# Designing a minibinder against a YgjP-like metallopeptidase domain

A proline set in a helix, directly after another proline, gives this site its most distinctive feature. The target is a YgjP-like metallopeptidase domain-containing protein from Coriobacteriia, and the binder is a 65-residue, three-helix miniprotein. Every structure and binding change here is a computational prediction, not an observation.

Target sequence: MPPEIVPIDDLEIVLTRKAIKNMHLRVKPPDGRIEVSAPLRLPLSTIRGFVREKRAWIEVQQQAIAASPRAEAAAATPEEVAAWKAVVAACVPPLIAAWEPIMGVRAGAIAYRNMKSRWGSCQPATGRICINVRLALYPPECLEYVVVHELCHLLERGHGPRFHALMDHFMPDWKARRAKLR

Starting binder: MEEEKEEKKEFEEEFEKSFEIAAEFWAKRNEFKNFDEAKDYVKRIFRRAAGNDDGFLNLYLLFRR

Folding the sequences together gives this model.
């Protein structure tokens, strides 16, 4: 059935009725929207009662989302973006300089962009590397992971088994670092 | 030689200021226990990159790319 907005006290939830056995409550990034999936015949009073019972949990989830890097990036001012660029631009050249001899590569020009859909890019023909300034919002080991990832494209263009083997070799914990970017 | 040493010193001072900005930013975000730990992390990146005169020149040129 199509979603509907249901007010519950001072909250608004998006209710979707489905052919499922159990009700599910989710608090969704980036805005903390409250979504409920419920069985087709579950009474609204039961849904309202459950949401009220979970109110403290909902508020904890909404606060965590509001403090998250994704929410911060979505709401950023130009001044905040400039601050992120300052952080990233201070660290990326030394990271590249440290990793170039280890990996046997040479990067070209370095660019910094505020990007919505990727953490970085590499043009293998020129060695131009672009790094997302949003990486300032994440643990610093995530920035190092992205730098190594983009340098690795100077050795292997795709993301297949050879690329992953190179990453396993140069940065064995790269998957753990990548997980923090999700 | 004296000009190269002065240029290296100016670059290191400028870079040190930039590193403090990064360290302060990440310390405020609780990525480290305190500002000193954040500074140590950022300085280790720099020292690893600039471990000799060739490394300093490469870092200087890369920063200017």
């Amino acid at each position: 059935m199509p979603p509907e907005i249901v007010p519950i006290d001072d909250l608004e939830i998006v209710l979707t009725r489905k052919a499922i056995k159990n009700m599910h409550l989710r608090v969704k990034p980036p805005d903390g929207r409250i979504e409920v999936s419920a069985p087709l015949r579950l009474p609204l009073s039961t849904i309202r009662g459950f949401v009220r019972e979970k109110r403290a949990w909902i508020e904890v989830q909404q606060q965590a989302i509001a403090a998250s890097p994704r929410a911060e990036a979505a709401a950023a001012t130009p001044e905040e973006v400039a601050a992120w660029k300052a952080v990233v631009a201070a660290c990326v050249p030394p990271l590249i300089a440290a990793w170039e001899p280890i990996m046997g590569v040479r990067a070209g020009a370095i660019a910094y962009r505020n990007m919505k859909s990727r953490w970085g890019s590499c043009q293998p023909a020129t060695g131009r590397i672009c790094i997302n300034v949003r990486l300032a919002l994440y643990p610093p080991e995530c920035l190092e992971y992205v730098v190594v990832h983009e340098l690795c494209h100077l050795l292997e263009r795709g993301h297949g088994p050879r690329f992953h083997a190179l990453m396993d070799h140069f940065m064995p914990d790269w998957k753990a670092r990548r997980a923090k970017l999700r | 030689m004296e000009e190269e040493k002065e240029e290296k010193k100016e670059f290191e001072e400028e870079f040190e200021k930039s590193f403090e900005i990064a360290a302060e930013f990440w310390a405020k975000r609780n990525e480290f226990k305190n500002f000193d730990e954040a500074k140590d992390y950022v300085k280790r990146i720099f020292r690893r990159a600039a471990g000799n005169d060739d490394g300093f020149l490469n870092l200087y040129l890369l920063f200017r790319r």

That proline is the target's Pro94. Each variant is built on, and compared with, the working design, meaning the best so far.

## Arginine 29 to leucine, alanine 49 to isoleucine

Together these substitutions are expected to hurt badly. In the binder's first helix, Arg29 forms a salt bridge with target Glu72, packs against Leu137 and hydrogen-bonds to its backbone. Binder Ala49, in the second helix, rests on target Pro94. The variant has no reliable pose, and either lost polar bonds or added bulk could be responsible.

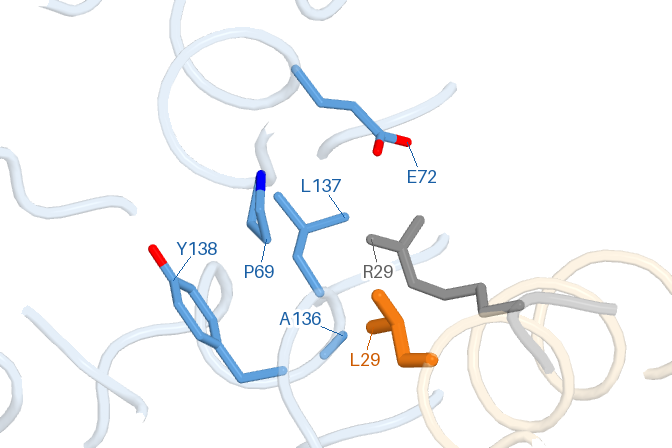
Arginine 29 to leucine near target Glu72 and Leu137, with the old side chain gray, the new one orange and target residues blue. These views use one predicted model apiece and draw its polar contacts as dashes; a bond that most other predictions lack is treated as absent in the text.

## Leucine 61 to glutamate

This is expected to make little difference. Leu61, in the binder's third helix, has no stable target contact, while glutamate forms a salt bridge with target Arg106. Exposed charge pairs often barely repay the cost of shedding water, which may apply here. Leucine stays.

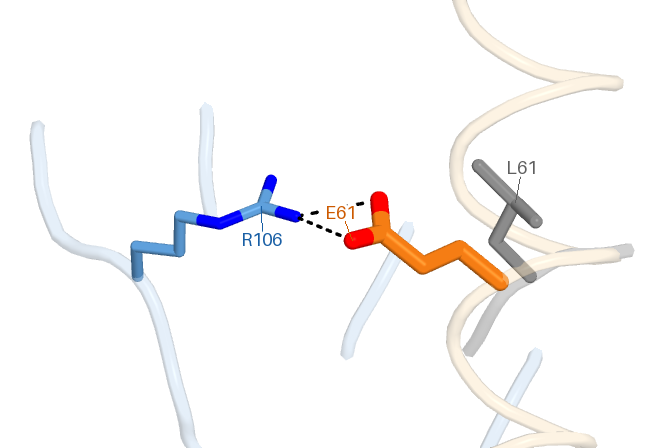
Leucine 61 to glutamate beside target Arg106.

## Leucine 62 to phenylalanine

Predicted binding is essentially unchanged. The third-helix side chain moves from target Ala97 to Ile96, and binder Arg65 gains packing against target Arg106. One hydrophobic contact seems simply to replace another, and the working design keeps leucine.

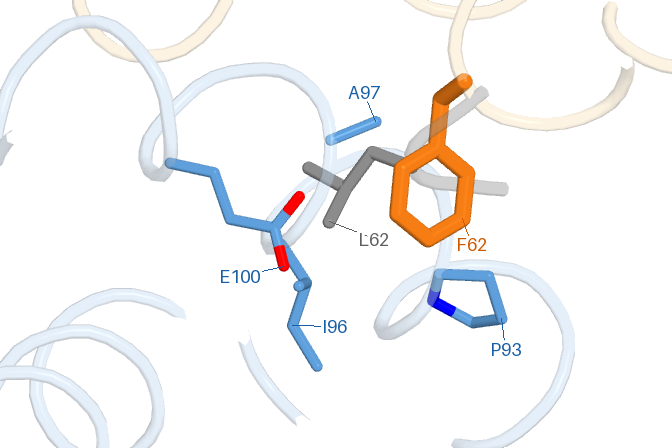
Leucine 62 to phenylalanine near target Ile96 and Ala97, with the old binder overlaid on the new pose.

## Phenylalanine 25 to methionine, phenylalanine 46 to leucine

The pair is expected to hurt severely and is dropped. The binder's first-helix Phe25 packs against target Trp84, Val87 and Ala136, whereas its second-helix Phe46 has no consistent target contact. No dependable pose emerges. Losing the ring at 25 is a plausible cause, though Phe46 could support the binder's fold.

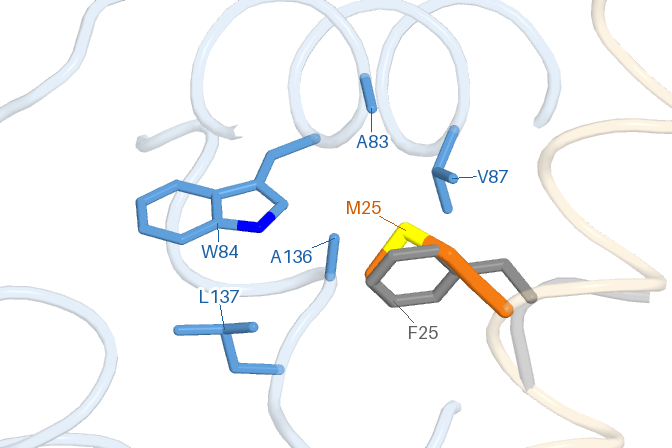
Phenylalanine 25 to methionine among target Trp84, Val87 and Ala136.

## Phenylalanine 25 to alanine

Alone, this substitution is also expected to hurt greatly, again leaving no trustworthy pose. A methyl group cannot span target Trp84, Val87 and Ala136. With position 25 now isolated, the inference is that this patch needs a large hydrophobic partner, so Phe25 stays.

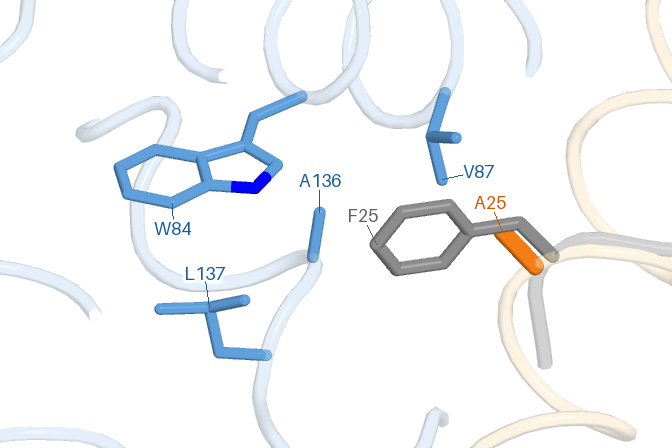
Phenylalanine 25 to alanine facing target Trp84, Val87 and Ala136.

## Phenylalanine 15 to methionine

Methionine is expected to help, and it enters the working design. Phe15, in the binder's first helix, packs against target Pro94, while methionine only grazes Ala90 and Pro94. The contacts do not explain the gain, although a flexible chain might let its neighbours settle better.

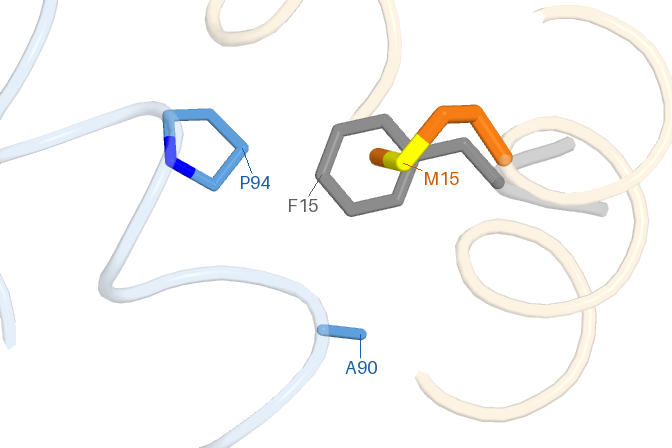
Phenylalanine 15 to methionine near target Ala90 and Pro94.

## Phenylalanine 63 to asparagine

Asparagine is expected to hurt and is not kept. The binder's third-helix Phe63 covers target Ala90, Pro93 and Pro94, but the small polar replacement holds no contact. Binder Leu62 also loses target Ala97 and Ile110, though Met15 now packs on Pro94. Proline rings pair well with aromatic faces, which probably favors phenylalanine.

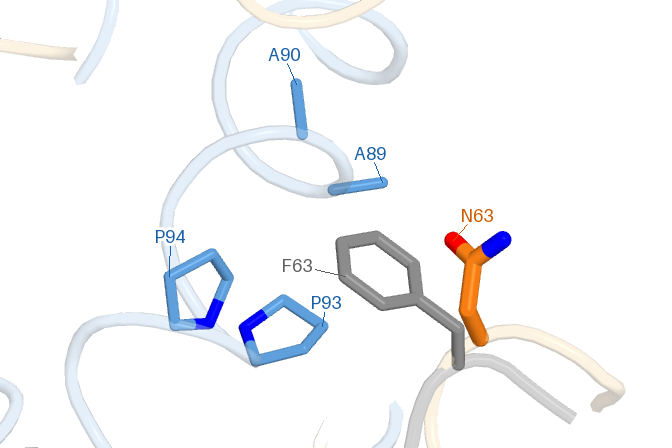
Phenylalanine 63 to asparagine beside target Ala90, Pro93 and Pro94.

## Leucine 59 to alanine

Shortening this side chain is expected to hurt. The binder's third-helix Leu59 packs on target Pro93 and Pro94, while alanine only brushes those and Ala97. Binder Phe46 gains Pro94, but binder Ala22, Arg48 and Asn58 lose target Val87, Ala98 and Glu100, respectively. Leucine seems to help seat the whole binder and is retained.

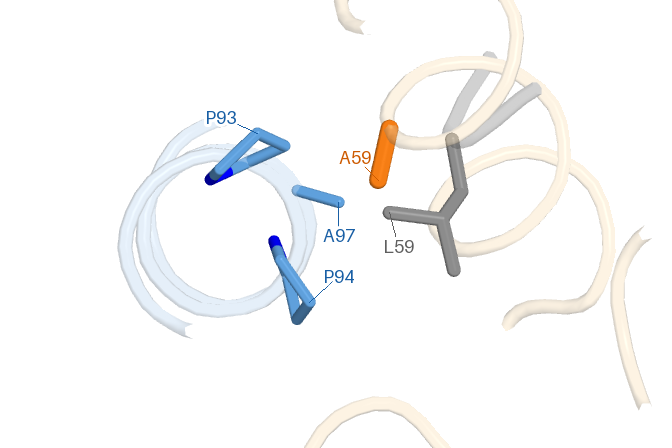
Leucine 59 to alanine opposite target Pro93, Pro94 and Ala97.

## Glutamate 31 to phenylalanine, arginine 65 to glutamine

These two are expected to help, and both are carried forward. In the binder's loop after the first helix, Glu31 touches target Pro139 and Pro140; phenylalanine extends that packing to Leu137 and Tyr138.

At the binder's C-terminus, Arg65 hydrogen-bonds to the backbone of target Ala107 and Gly108 but lies near the like-charged Arg106. Glutamine instead packs on Ala109 and Ile110 and bonds to the Ile110 backbone. Broader hydrophobic coverage, reduced repulsion or both could explain the gain.

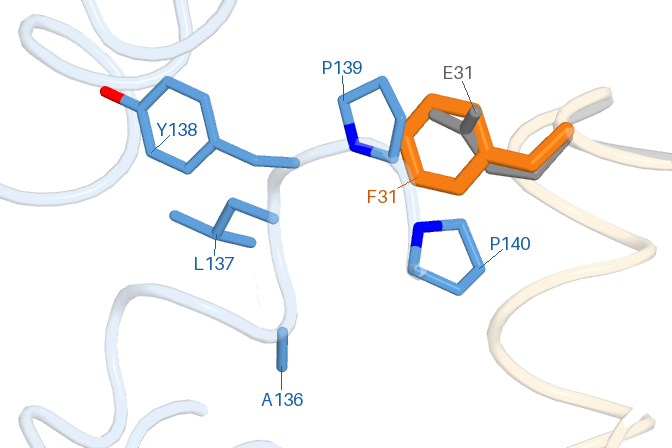
Glutamate 31 to phenylalanine against target Leu137, Tyr138, Pro139 and Pro140.

## Phenylalanine 19 to tyrosine

The added hydroxyl is expected to be neutral. By now the binder's first-helix Phe19 only skims target Ala90, and tyrosine makes no lasting contact. There appears to be little at stake here, and phenylalanine remains.

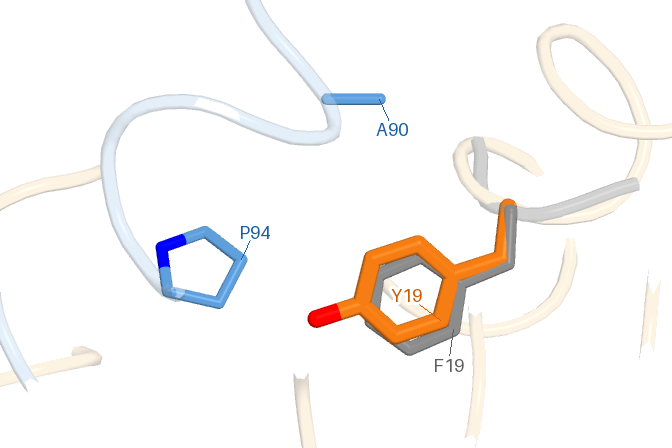
Phenylalanine 19 to tyrosine near target Ala90 and Pro94.

## Arginine 29 to tyrosine, phenylalanine 46 to methionine

This combination is expected to hurt a great deal and is discarded. Tyrosine hydrogen-bonds to target Glu72 but gives up arginine's salt bridge and its hold on Leu137. Met46 loses a faint touch on target Pro94, while binder Phe19 gains Ala90 and Pro94. Both variants replacing Arg29 fare very poorly, suggesting that it matters, although neither changes it alone.

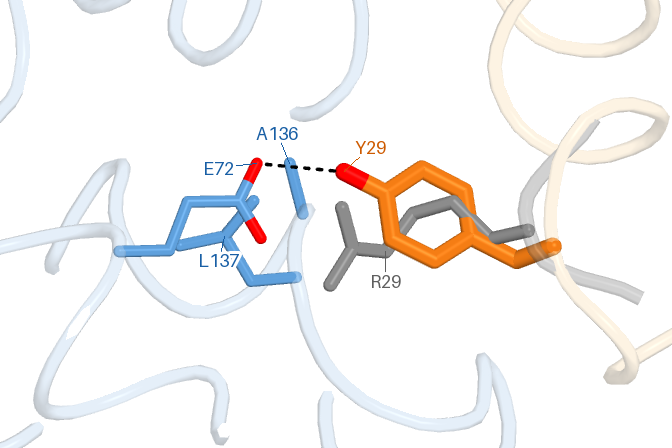
Arginine 29 to tyrosine near target Glu72, Ala136 and Leu137.

## Leucine 59 to aspartate, glutamine 65 to methionine

The expectation is that these hurt, so neither is kept. Aspartate abandons leucine's packing on target Pro93, Pro94 and Ala97, and methionine loses glutamine's hold on Ala109 and Ile110. Binder Arg48, Asn58 and Leu62 also lose target Ala98, Glu100 and Pro93, respectively. As with alanine, the result fits a need for hydrophobic bulk at 59, but Met65 may share the blame.

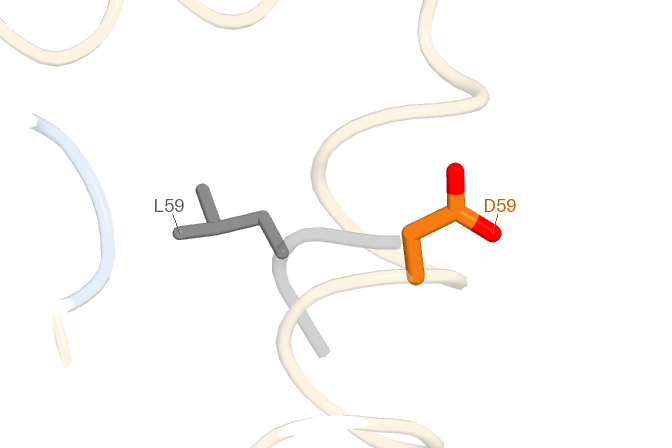
Leucine 59 to aspartate, with the old binder overlaid on the new pose and no target residue close enough to draw.

## Asparagine 58 to arginine

Arginine is expected to help and joins the working design. The binder's third-helix Asn58 hydrogen-bonds to target Glu100 and Arg106. The longer arginine forms a salt bridge with Glu100, bonds to the Ala107 backbone and packs along Ala97 and Arg106. These gains apparently outweigh both the nearby positive charge of Arg106 and binder Gln65 losing target Ala109.

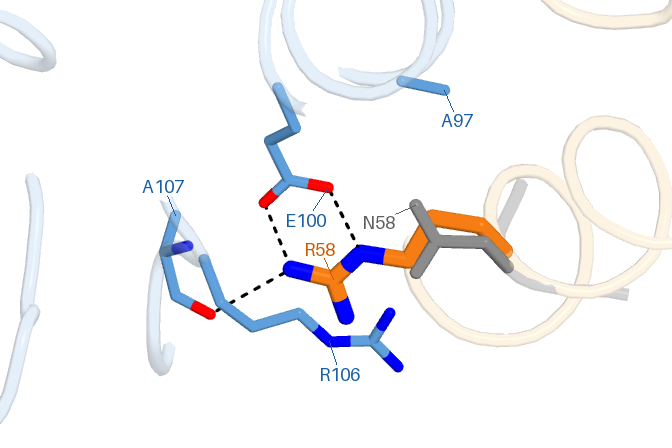
Asparagine 58 to arginine among target Ala97, Glu100, Arg106 and Ala107.

## Alanine 49 to histidine, arginine 58 to serine

Combined, these are expected to hurt sharply, and both are rejected. Binder Ala49 lies against target Pro94, Ala97 and Ala98, whereas histidine touches Ala98 and Ile102. Serine retains only a hydrogen bond to target Glu100. Binder Leu59 takes over target Ala97 from Leu62, and Gln65 regains target Ala109. Crowding at 49, lost reach at 58 or both may be the cause.

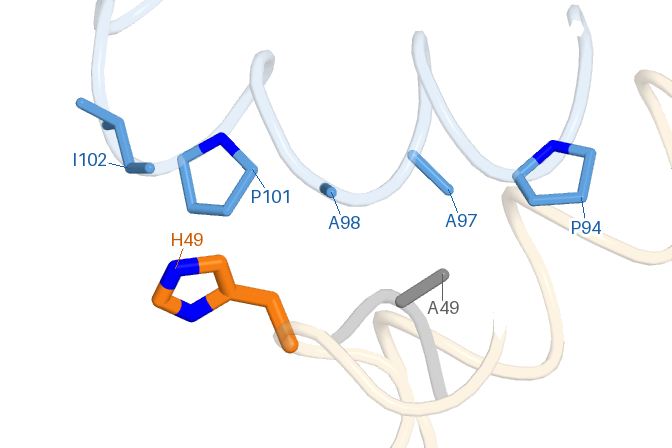
Alanine 49 to histidine near target Pro94, Ala97, Ala98 and Ile102.

## Tyrosine 41 to glutamate, glutamine 65 to methionine

This variant is expected to hurt considerably and is set aside. The binder's second-helix Tyr41 packs on target Pro140, a contact glutamate does not keep. Met65 touches target Gly108 and Ala109 but loses glutamine's packing and backbone bond at Ile110, and binder Arg58 leaves target Ala97. Either substitution could drive the loss.

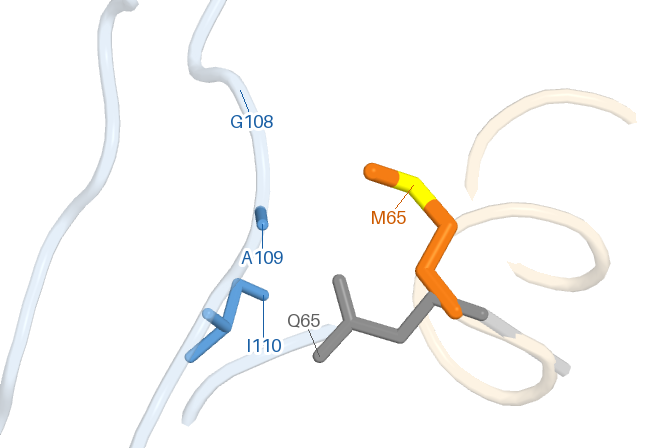
Glutamine 65 to methionine beside target Gly108, Ala109 and Ile110.

## Tryptophan 26 to valine, phenylalanine 31 to lysine

These substitutions are expected to hurt heavily and are not adopted. The binder's first-helix Trp26 packs on target Val87, Cys91, Pro140 and Leu143 and hydrogen-bonds to the Ala136 backbone. Valine has neither that reach nor a side-chain donor, and lysine removes the ring covering target Leu137 through Pro140. No credible pose remains, and the two effects cannot be separated.

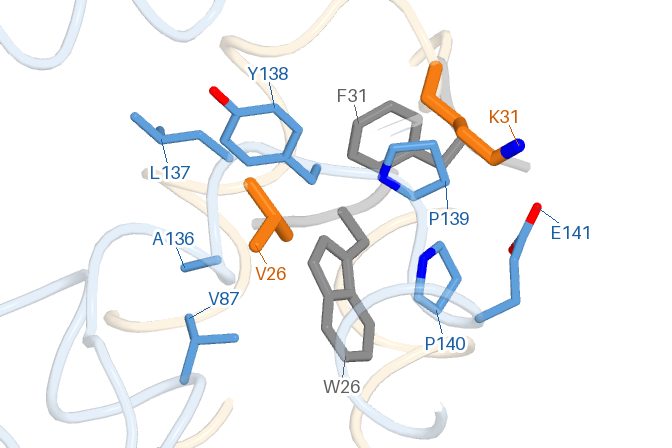
Tryptophan 26 to valine and phenylalanine 31 to lysine near target Val87, Ala136, Leu137 and Pro140.

## The final design

The best design carries phenylalanine 15 to methionine, glutamate 31 to phenylalanine, asparagine 58 to arginine and arginine 65 to glutamine. It is predicted to bind far better than the start, with a confidently modelled interface.

Final binder: MEEEKEEKKEFEEEMEKSFEIAAEFWAKRNFFKNFDEAKDYVKRIFRRAAGNDDGFLRLYLLFRQ

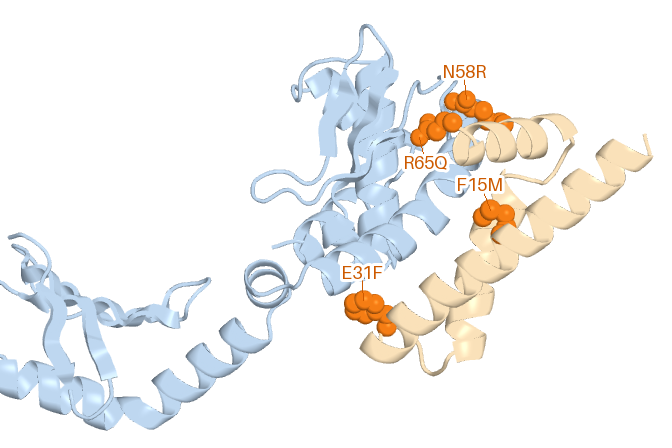
The final complex, with the target pale blue, the binder pale orange and side chains that differ from the start as orange spheres.

## What this target wants

The predictions favor broad hydrophobic coverage. Binder Phe25 against target Trp84, Val87 and Ala136 has the strongest direct support, followed by Leu59 and Phe63 over target Pro93 and Pro94. Binder Ile45, Leu62 and a small Ala49 line the same helix, while Trp26, Phe31, Phe32 and Tyr41 gather around target Pro140. Flexible methionine is preferred to phenylalanine at binder position 15.

At the edges, the models favor long polar side chains that combine packing with backbone hydrogen bonds: binder Arg29 at target Glu72 and Leu137, Arg58 at Glu100 and Ala107, and Gln65 at Ile110. A lone salt bridge from binder position 61 brings no predicted benefit.

Above all, the predictions argue against shrinking binder positions 25, 59 and 63. On evidence from paired substitutions only, they also discourage replacing Trp26, Arg29 or Gln65, enlarging Ala49, or putting charge at 31 or 41.